Nanobody mutations against a Streptomyces tetratricopeptide repeat protein

The target is a tetratricopeptide repeat protein from Streptomyces: MWAGRGEWLCAQEWARLLAGQGCEEQALEVLAPYVATGWWTAVRTTAELLESWGRADEAIVLSRSRLEAGHPLALEFHARLLARHGRDDEAFDLLRPHIQD

Our starting nanobody, numbered sequentially along its chain, is: QVQLVESGGGLVQPGGRLRLSCAASGFKRSVNLKQWYRQSPGTERELVAAITVLLGVTDYGDSVKGRFTISRDNAKTTVYLEMNSLKPEDTATYYCSATHKRETYWGRGTQVTVSS

The predicted pose of the binder on its target:
């Protein structure tokens, strides 16, 4: 369990409030220390925010950079993100090695 | 007027090194993402490296991972590509790109040729 779970929840909510005010840079600055650790929850949350702001290419870079960390949901998340943004061929190529009949 | 200018390309022997630079000017909005792409004749443009401007997250194409490094000079809005252990298959025109949201701007490219 992450020792800073309560701190994260506050940071997440603060970033969400900043995002609602159009303060994208400030929101990212709040989340940046958590993203830097590679913690999947922070990476997913940040990628989702970036996507919601129309910064899908940046979200894709962030999501892809963390696939090797091995989190069980990272592969599925990244593939779905690619597919939502017209990169279906890349999503198929990503998943193909993991598909069993 | 948005302008991206690549430099640092050239002819190098296999195993050699090059450092590409991309200078940006004329941007009225903050850039979110900077990337290097490359293209050889008869092929599709291929992602080489990417860096997110604020978060500093980097990513690399599989064929260059471990050999190439993207970095930036935040004070001067310049992005770099350090290329080590160059191979003949790295021969291509290298393009810098800068993205604000869904808008991507491209440089004219710089030629890198790896040949004995």
């Amino acid at each position: 369990m992450w020792a800073g779970r309560g701190e994260w929840l506050c940071a997440q909510e603060w970033a969400r409030l900043l995002a609602g005010q159009g303060c994208e840079e400030q929101a990212l600055e709040v989340l940046a220390p958590y993203v830097a650790t590679g913690w999947w929850t922070a990476v997913r949350t940040t990628a989702e925010l970036l996507e919601s702001w129309g910064r899908a290419d940046e979200a894709i870079v962030l999501s892809r950079s963390r696939l090797e960390a091995g989190h069980p949901l990272a592969l599925e998340f990244h593939a779905r993100l690619l597919a939502r943004h017209g990169r279906d061929d890349e999503a198929f190529d990503l998943l193909r090695p993991h598909i069993q009949d | 007027q948005v302008q991206l200018v690549e430099s640092g390309g050239g002819l190098v022997q296999p195993g050699g090194r090059l450092r590409l630079s991309c200078a940006a000017s004329g941007f009225k909005r903050s850039v979110n993402l900077k990337q290097w792409y490359r293209q050889s004749p008869g092929t599709e443009r291929e992602l080489v490296a990417a860096i997110t401007v604020l978060l500093g997250v980097t990513d690399y194409g599989d064929s260059v991972k471990g050999r190439f490094t993207i970095s930036r000079d935040n004070a001067k809005t310049t992005v770099y590509l350090e290329m080590n252990s160059l191979k003949p298959e790295d021969t291509a025109t290298y393009y810098c790109s800068a993205t604000h949201k869904r808008e991507t701007y491209w440089g004219r490219g710089t030629q890198v040729t790896v040949s004995s």

All structures and outcomes here are predicted, not measured.

Step 1. We begin with V57M in CDR2 and R102Q in CDR3, which together rank far worse than the starting design, our incumbent. Binder Val57 rests on target Leu62, while Arg102 only grazes target Gly54. The variant cannot be placed reliably, so neither mutation can be singled out.

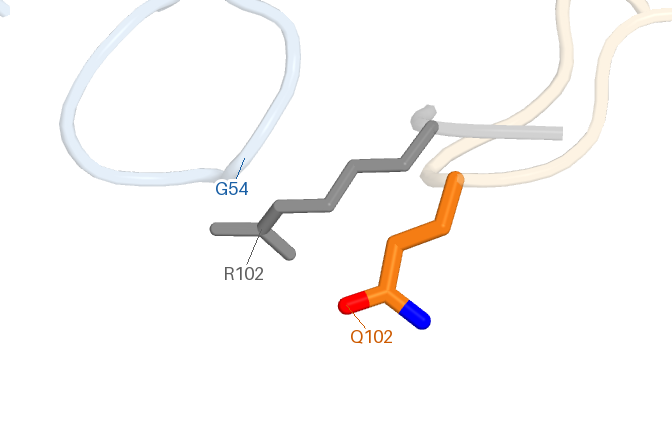
R102Q near target Gly54, with the variant overlaid on the earlier pose, the old side chain gray, the new one orange and the target blue. Only one of the repeated predictions is pictured each time, with dashes for its possible hydrogen bonds; only those that persist from model to model count as bonds in the text.

Step 2. T58I, in CDR2, is predicted to be deleterious. Threonine and isoleucine alike hardly reach target Ser65. Elsewhere, binder Lys101 loses its hydrogen bond to the backbone of target Trp53, though the local contacts do not explain why.

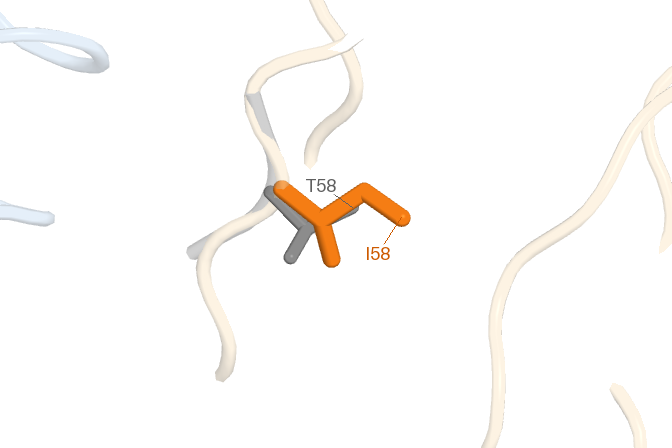
T58I, with no target residue close enough to draw.

Step 3. With L33H in CDR1 and R102S in CDR3, predicted affinity falls sharply. Binder Leu33 lies against target Asp57 and Val61, and the variant has no dependable pose. A polar ring may suit Val61 poorly, but losing binder Arg102 could also matter.

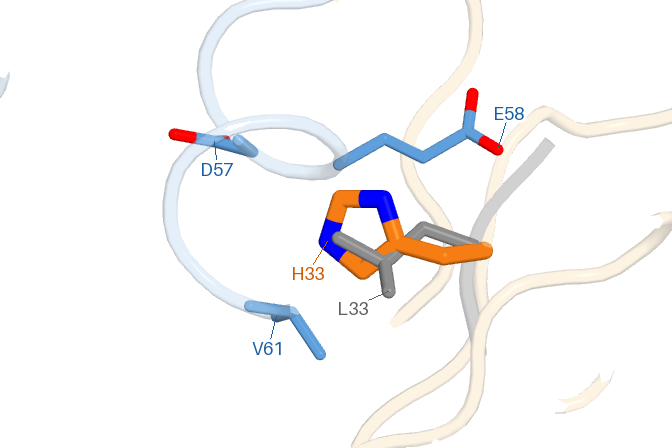
L33H beside target Asp57, Glu58 and Val61.

Step 4. Pairing D59Y in CDR2 with T104S in CDR3 ranks much worse. Binder Asp59 touches target Ser65 and forms a salt bridge with Arg64; tyrosine meets Arg64 and Glu68 without that bridge. Binder Tyr60 and Asp62 also lose their bonds to Arg64, and Lys101 its hydrogen bond. The ring may disrupt this polar cluster, although T104S, at the fringe near target Asp57, could contribute.

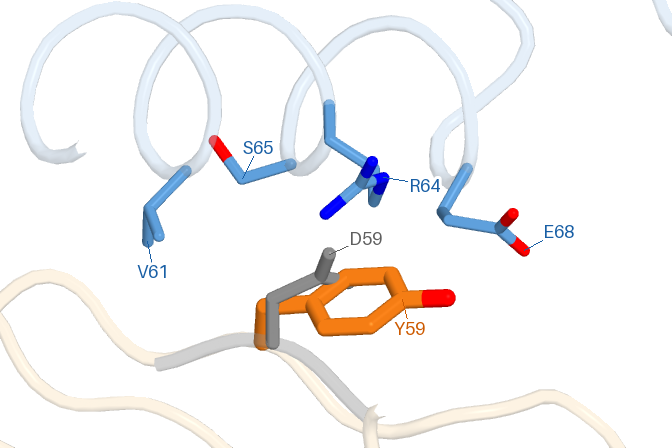
D59Y among target Val61, Arg64, Ser65 and Glu68.

Step 5. A50W in CDR2 plus R102T in CDR3 is expected to reduce affinity greatly. The binder's small Ala50 sits against target Val61, where tryptophan may not fit. With two mutations and no credible pose, that remains an inference.

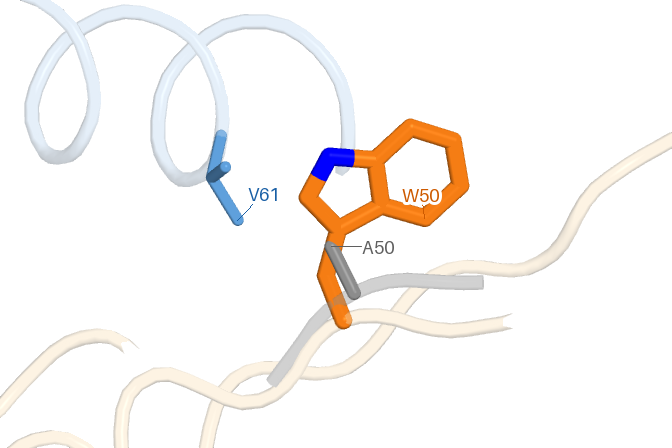
A50W next to target Val61.

Step 6. Next come N32D in CDR1 and A50V in CDR2, predicted to be strongly deleterious. Binder Asp32 turns a contact with target Arg55 into a salt bridge, but sits near the like-charged Glu58. Val50 still touches target Val61, yet the pose shifts and binder Leu33 and Asp59 lose packing. Repulsion, added bulk or both may be responsible.

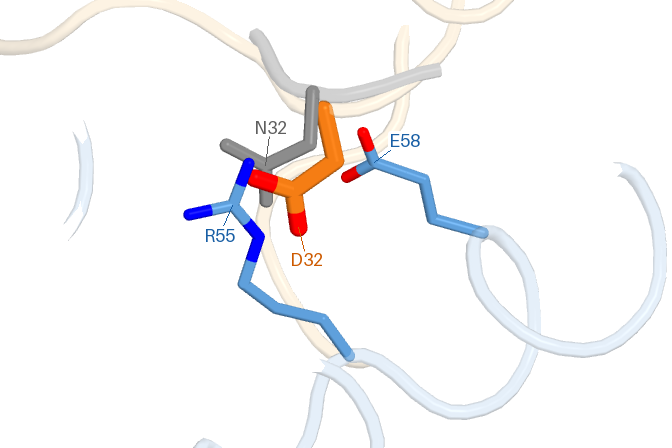
N32D with target Arg55 and Glu58.

Step 7. T52Q, in CDR2, is predicted to be neutral. It trades packing against target Glu58 and Val61 for a hydrogen bond to the Glu58 backbone. Binder Arg29 gains a salt bridge to target Glu25, while Ala50 loses its contact. Gains and losses seem to cancel, and we keep the incumbent.

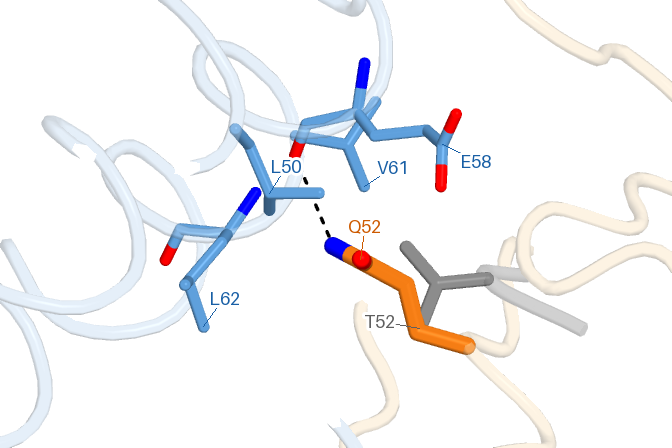
T52Q among target Leu50, Glu58, Val61 and Leu62.

Step 8. D59P on its own ranks far worse. Proline contacts target Val61 and Arg64, but the salt bridges from binder positions 59 and 62 disappear, and new contacts elsewhere do not compensate. Its constrained backbone, lacking an amide hydrogen, may distort this end of CDR2.

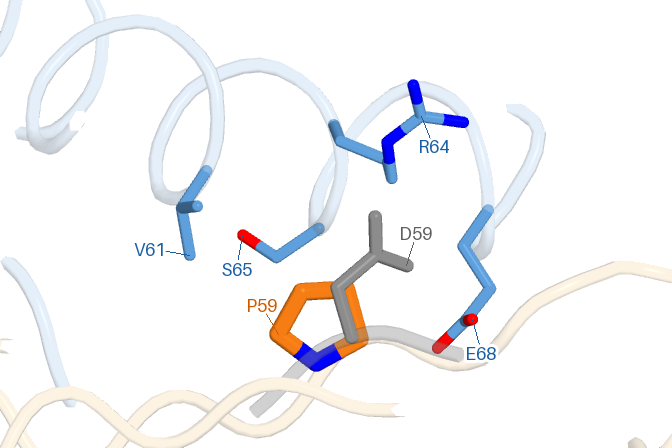
D59P facing target Val61, Arg64, Ser65 and Glu68.

Step 9. With L54E in CDR2, predicted affinity rises. Leucine lies against target Glu25, Leu28 and Glu29; glutamate keeps the Leu28 contact and adds a salt bridge to target Arg55. That pairing plausibly outweighs repulsion from nearby target Glu25 and Glu58. This variant becomes the incumbent.

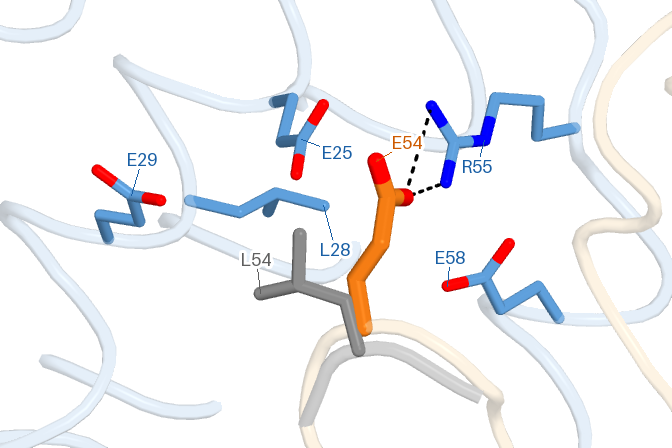
L54E amid target Glu25, Leu28, Glu29, Arg55 and Glu58.

Step 10. L55F, next door in CDR2, is predicted to be highly deleterious. Binder Leu55 nestles against Leu28 and Ala32 on a target helix, whereas the variant finds no reliable placement. Both side chains are hydrophobic, so size or shape is the likely problem.

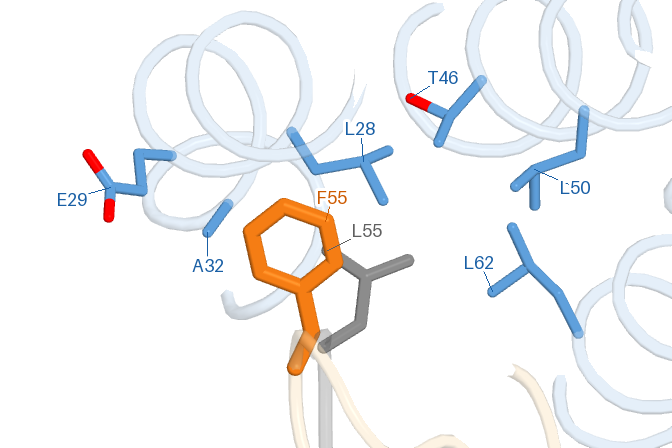
L55F overlaid on the earlier pose, near target Leu28, Ala32, Thr46, Leu50 and Leu62.

Step 11. D59L leaves predicted affinity about level, and the incumbent stays. Leucine packs against target Val61 and Arg64, giving up the aspartate's salt bridge along with the bonds from binder Tyr60 and Asp62 to Arg64. Nonpolar packing can apparently substitute, so lost salt bridges alone are unlikely to explain the tyrosine and proline results.

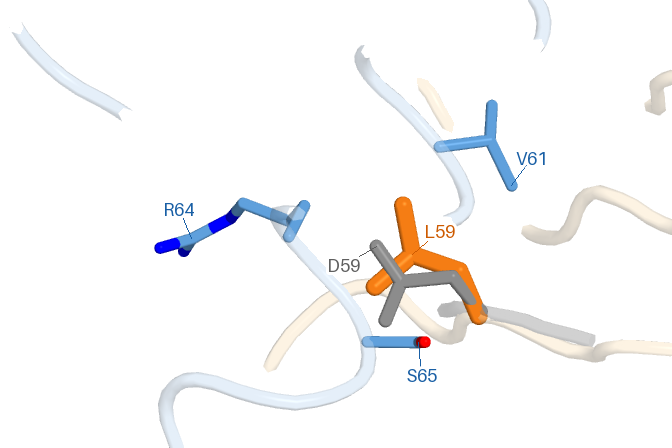
D59L beside target Val61, Arg64 and Ser65.

Step 12. T52V and D59I, both in CDR2, rank about the same as the incumbent and are not kept. Valine retains target Val61 but loses Glu58, while isoleucine spreads across target Val61, Arg64, Ser65 and Glu68. Salt bridges from binder positions 59, 62 and 101 vanish, perhaps offset by this packing and a new hydrogen bond from binder Asn32 to target Glu58.

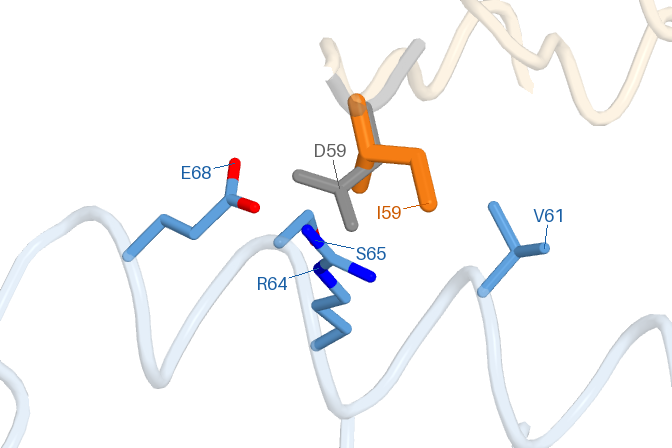
D59I against target Val61, Arg64, Ser65 and Glu68.

Step 13. For L33I in CDR1, predicted affinity falls steeply. Both isomers touch target Asp57 and Val61, and elsewhere binder Asp59 merely loses contact with target Ser65. The contacts do not account for so large a drop.

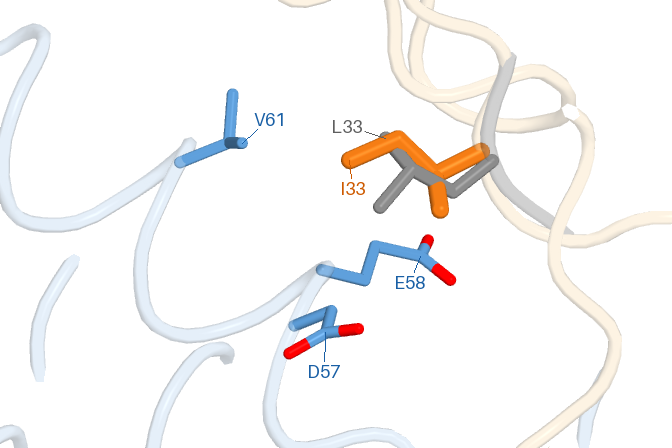
L33I near target Asp57, Glu58 and Val61.

Step 14. Q35F in CDR1 with D59E in CDR2 ranks much worse. Binder Gln35 only brushes target Val61, Asp59 pairs with target Arg64, and the variant yields no trustworthy pose. Charge is preserved, so the ring's bulk or the acid's extra length may be at fault.

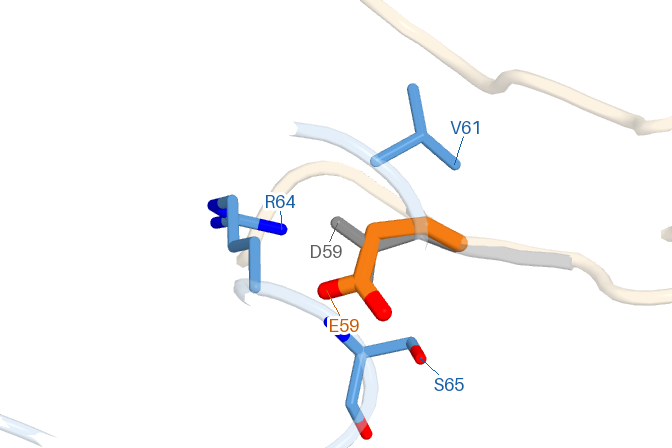
D59E overlaid on the earlier pose, with target Val61, Arg64 and Ser65.

Step 15. E54A in CDR2 and K101Y in CDR3 are together expected to enhance affinity. Alanine keeps the contact with target Leu28, shedding both the Arg55 salt bridge and the nearby like charges. Binder Lys101 has a salt bridge to target Glu24, a hydrogen bond to the Trp53 backbone and a contact with Arg55. Tyrosine instead hydrogen-bonds to Glu24 and lies across Glu24, Trp53, Gly54 and Arg55. The broader packing may help, but we cannot divide the credit, and both mutations enter the incumbent.

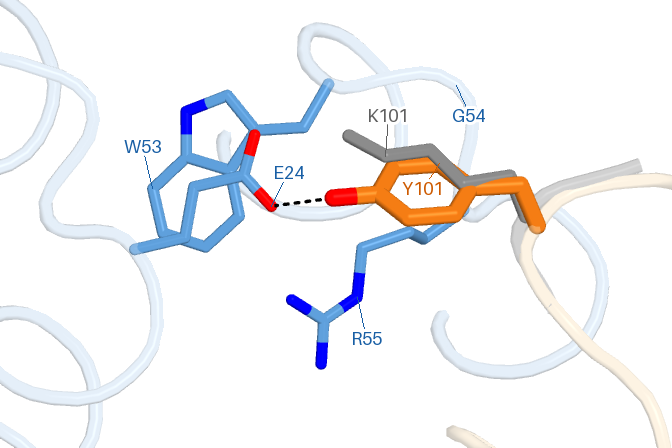
K101Y with target Glu24, Trp53, Gly54 and Arg55.

Step 16. A54L is predicted to be severely deleterious. Binder Ala54 touches target Leu28, but restoring leucine leaves no convincing pose. Because the starting design accommodates Leu54 alongside Lys101, the benefit of Tyr101, if any, seems to depend on position 54.

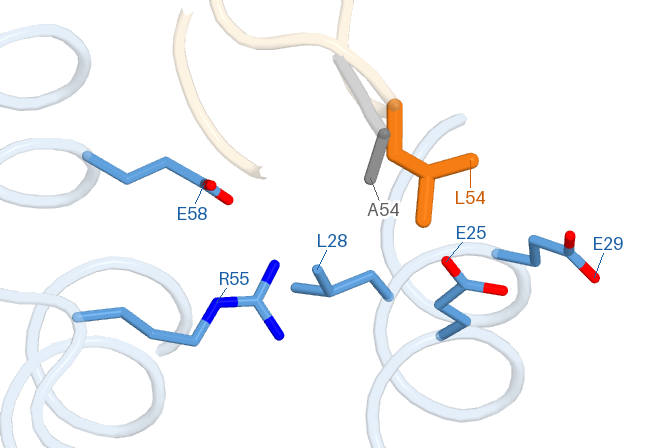
A54L amid target Glu25, Leu28, Glu29, Arg55 and Glu58.

The best design overall comes from step 15 and differs from the start by L54A and K101Y: QVQLVESGGGLVQPGGRLRLSCAASGFKRSVNLKQWYRQSPGTERELVAAITVALGVTDYGDSVKGRFTISRDNAKTTVYLEMNSLKPEDTATYYCSATHYRETYWGRGTQVTVSS

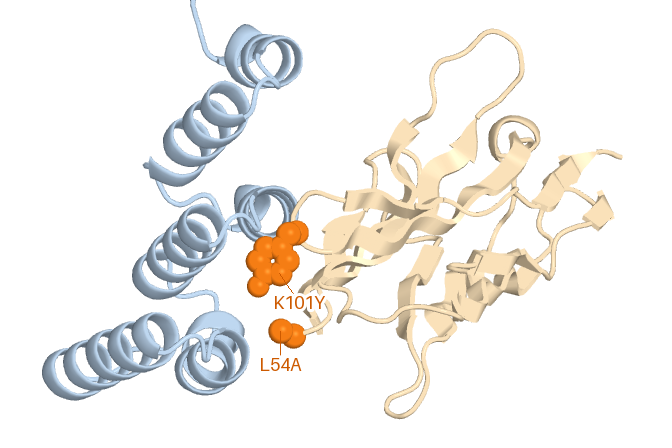
The final complex, with the target pale blue, the binder pale orange and the changed side chains, Ala54 and Tyr101, as orange spheres.

So what does this target want? The predictions favor a closely fitted aliphatic center: binder Leu33 and Ala50, joined by Thr52, on target Val61; Val57 on target Leu62; and Leu55 on target Leu28 and Ala32. At one edge, they favor binder Tyr101 across target Glu24 and the Gly54–Arg55 loop, combined with a small Ala54. With Lys101 in place, glutamate at 54 ranks above leucine.

At the other edge, binder Asp59, Asp62 and the Tyr60 backbone hold target Arg64, while binder Lys65 pairs with target Glu68. Binder position 59 also accepts leucine, or isoleucine alongside Val52, and position 52 accepts glutamine.

In the binder, the predictions argue against isoleucine at 33 or 58, phenylalanine at 55, proline at 59, and Leu54 combined with Tyr101. Enlarging Ala50 or replacing Arg102 also looks risky, though we see those changes only alongside other mutations.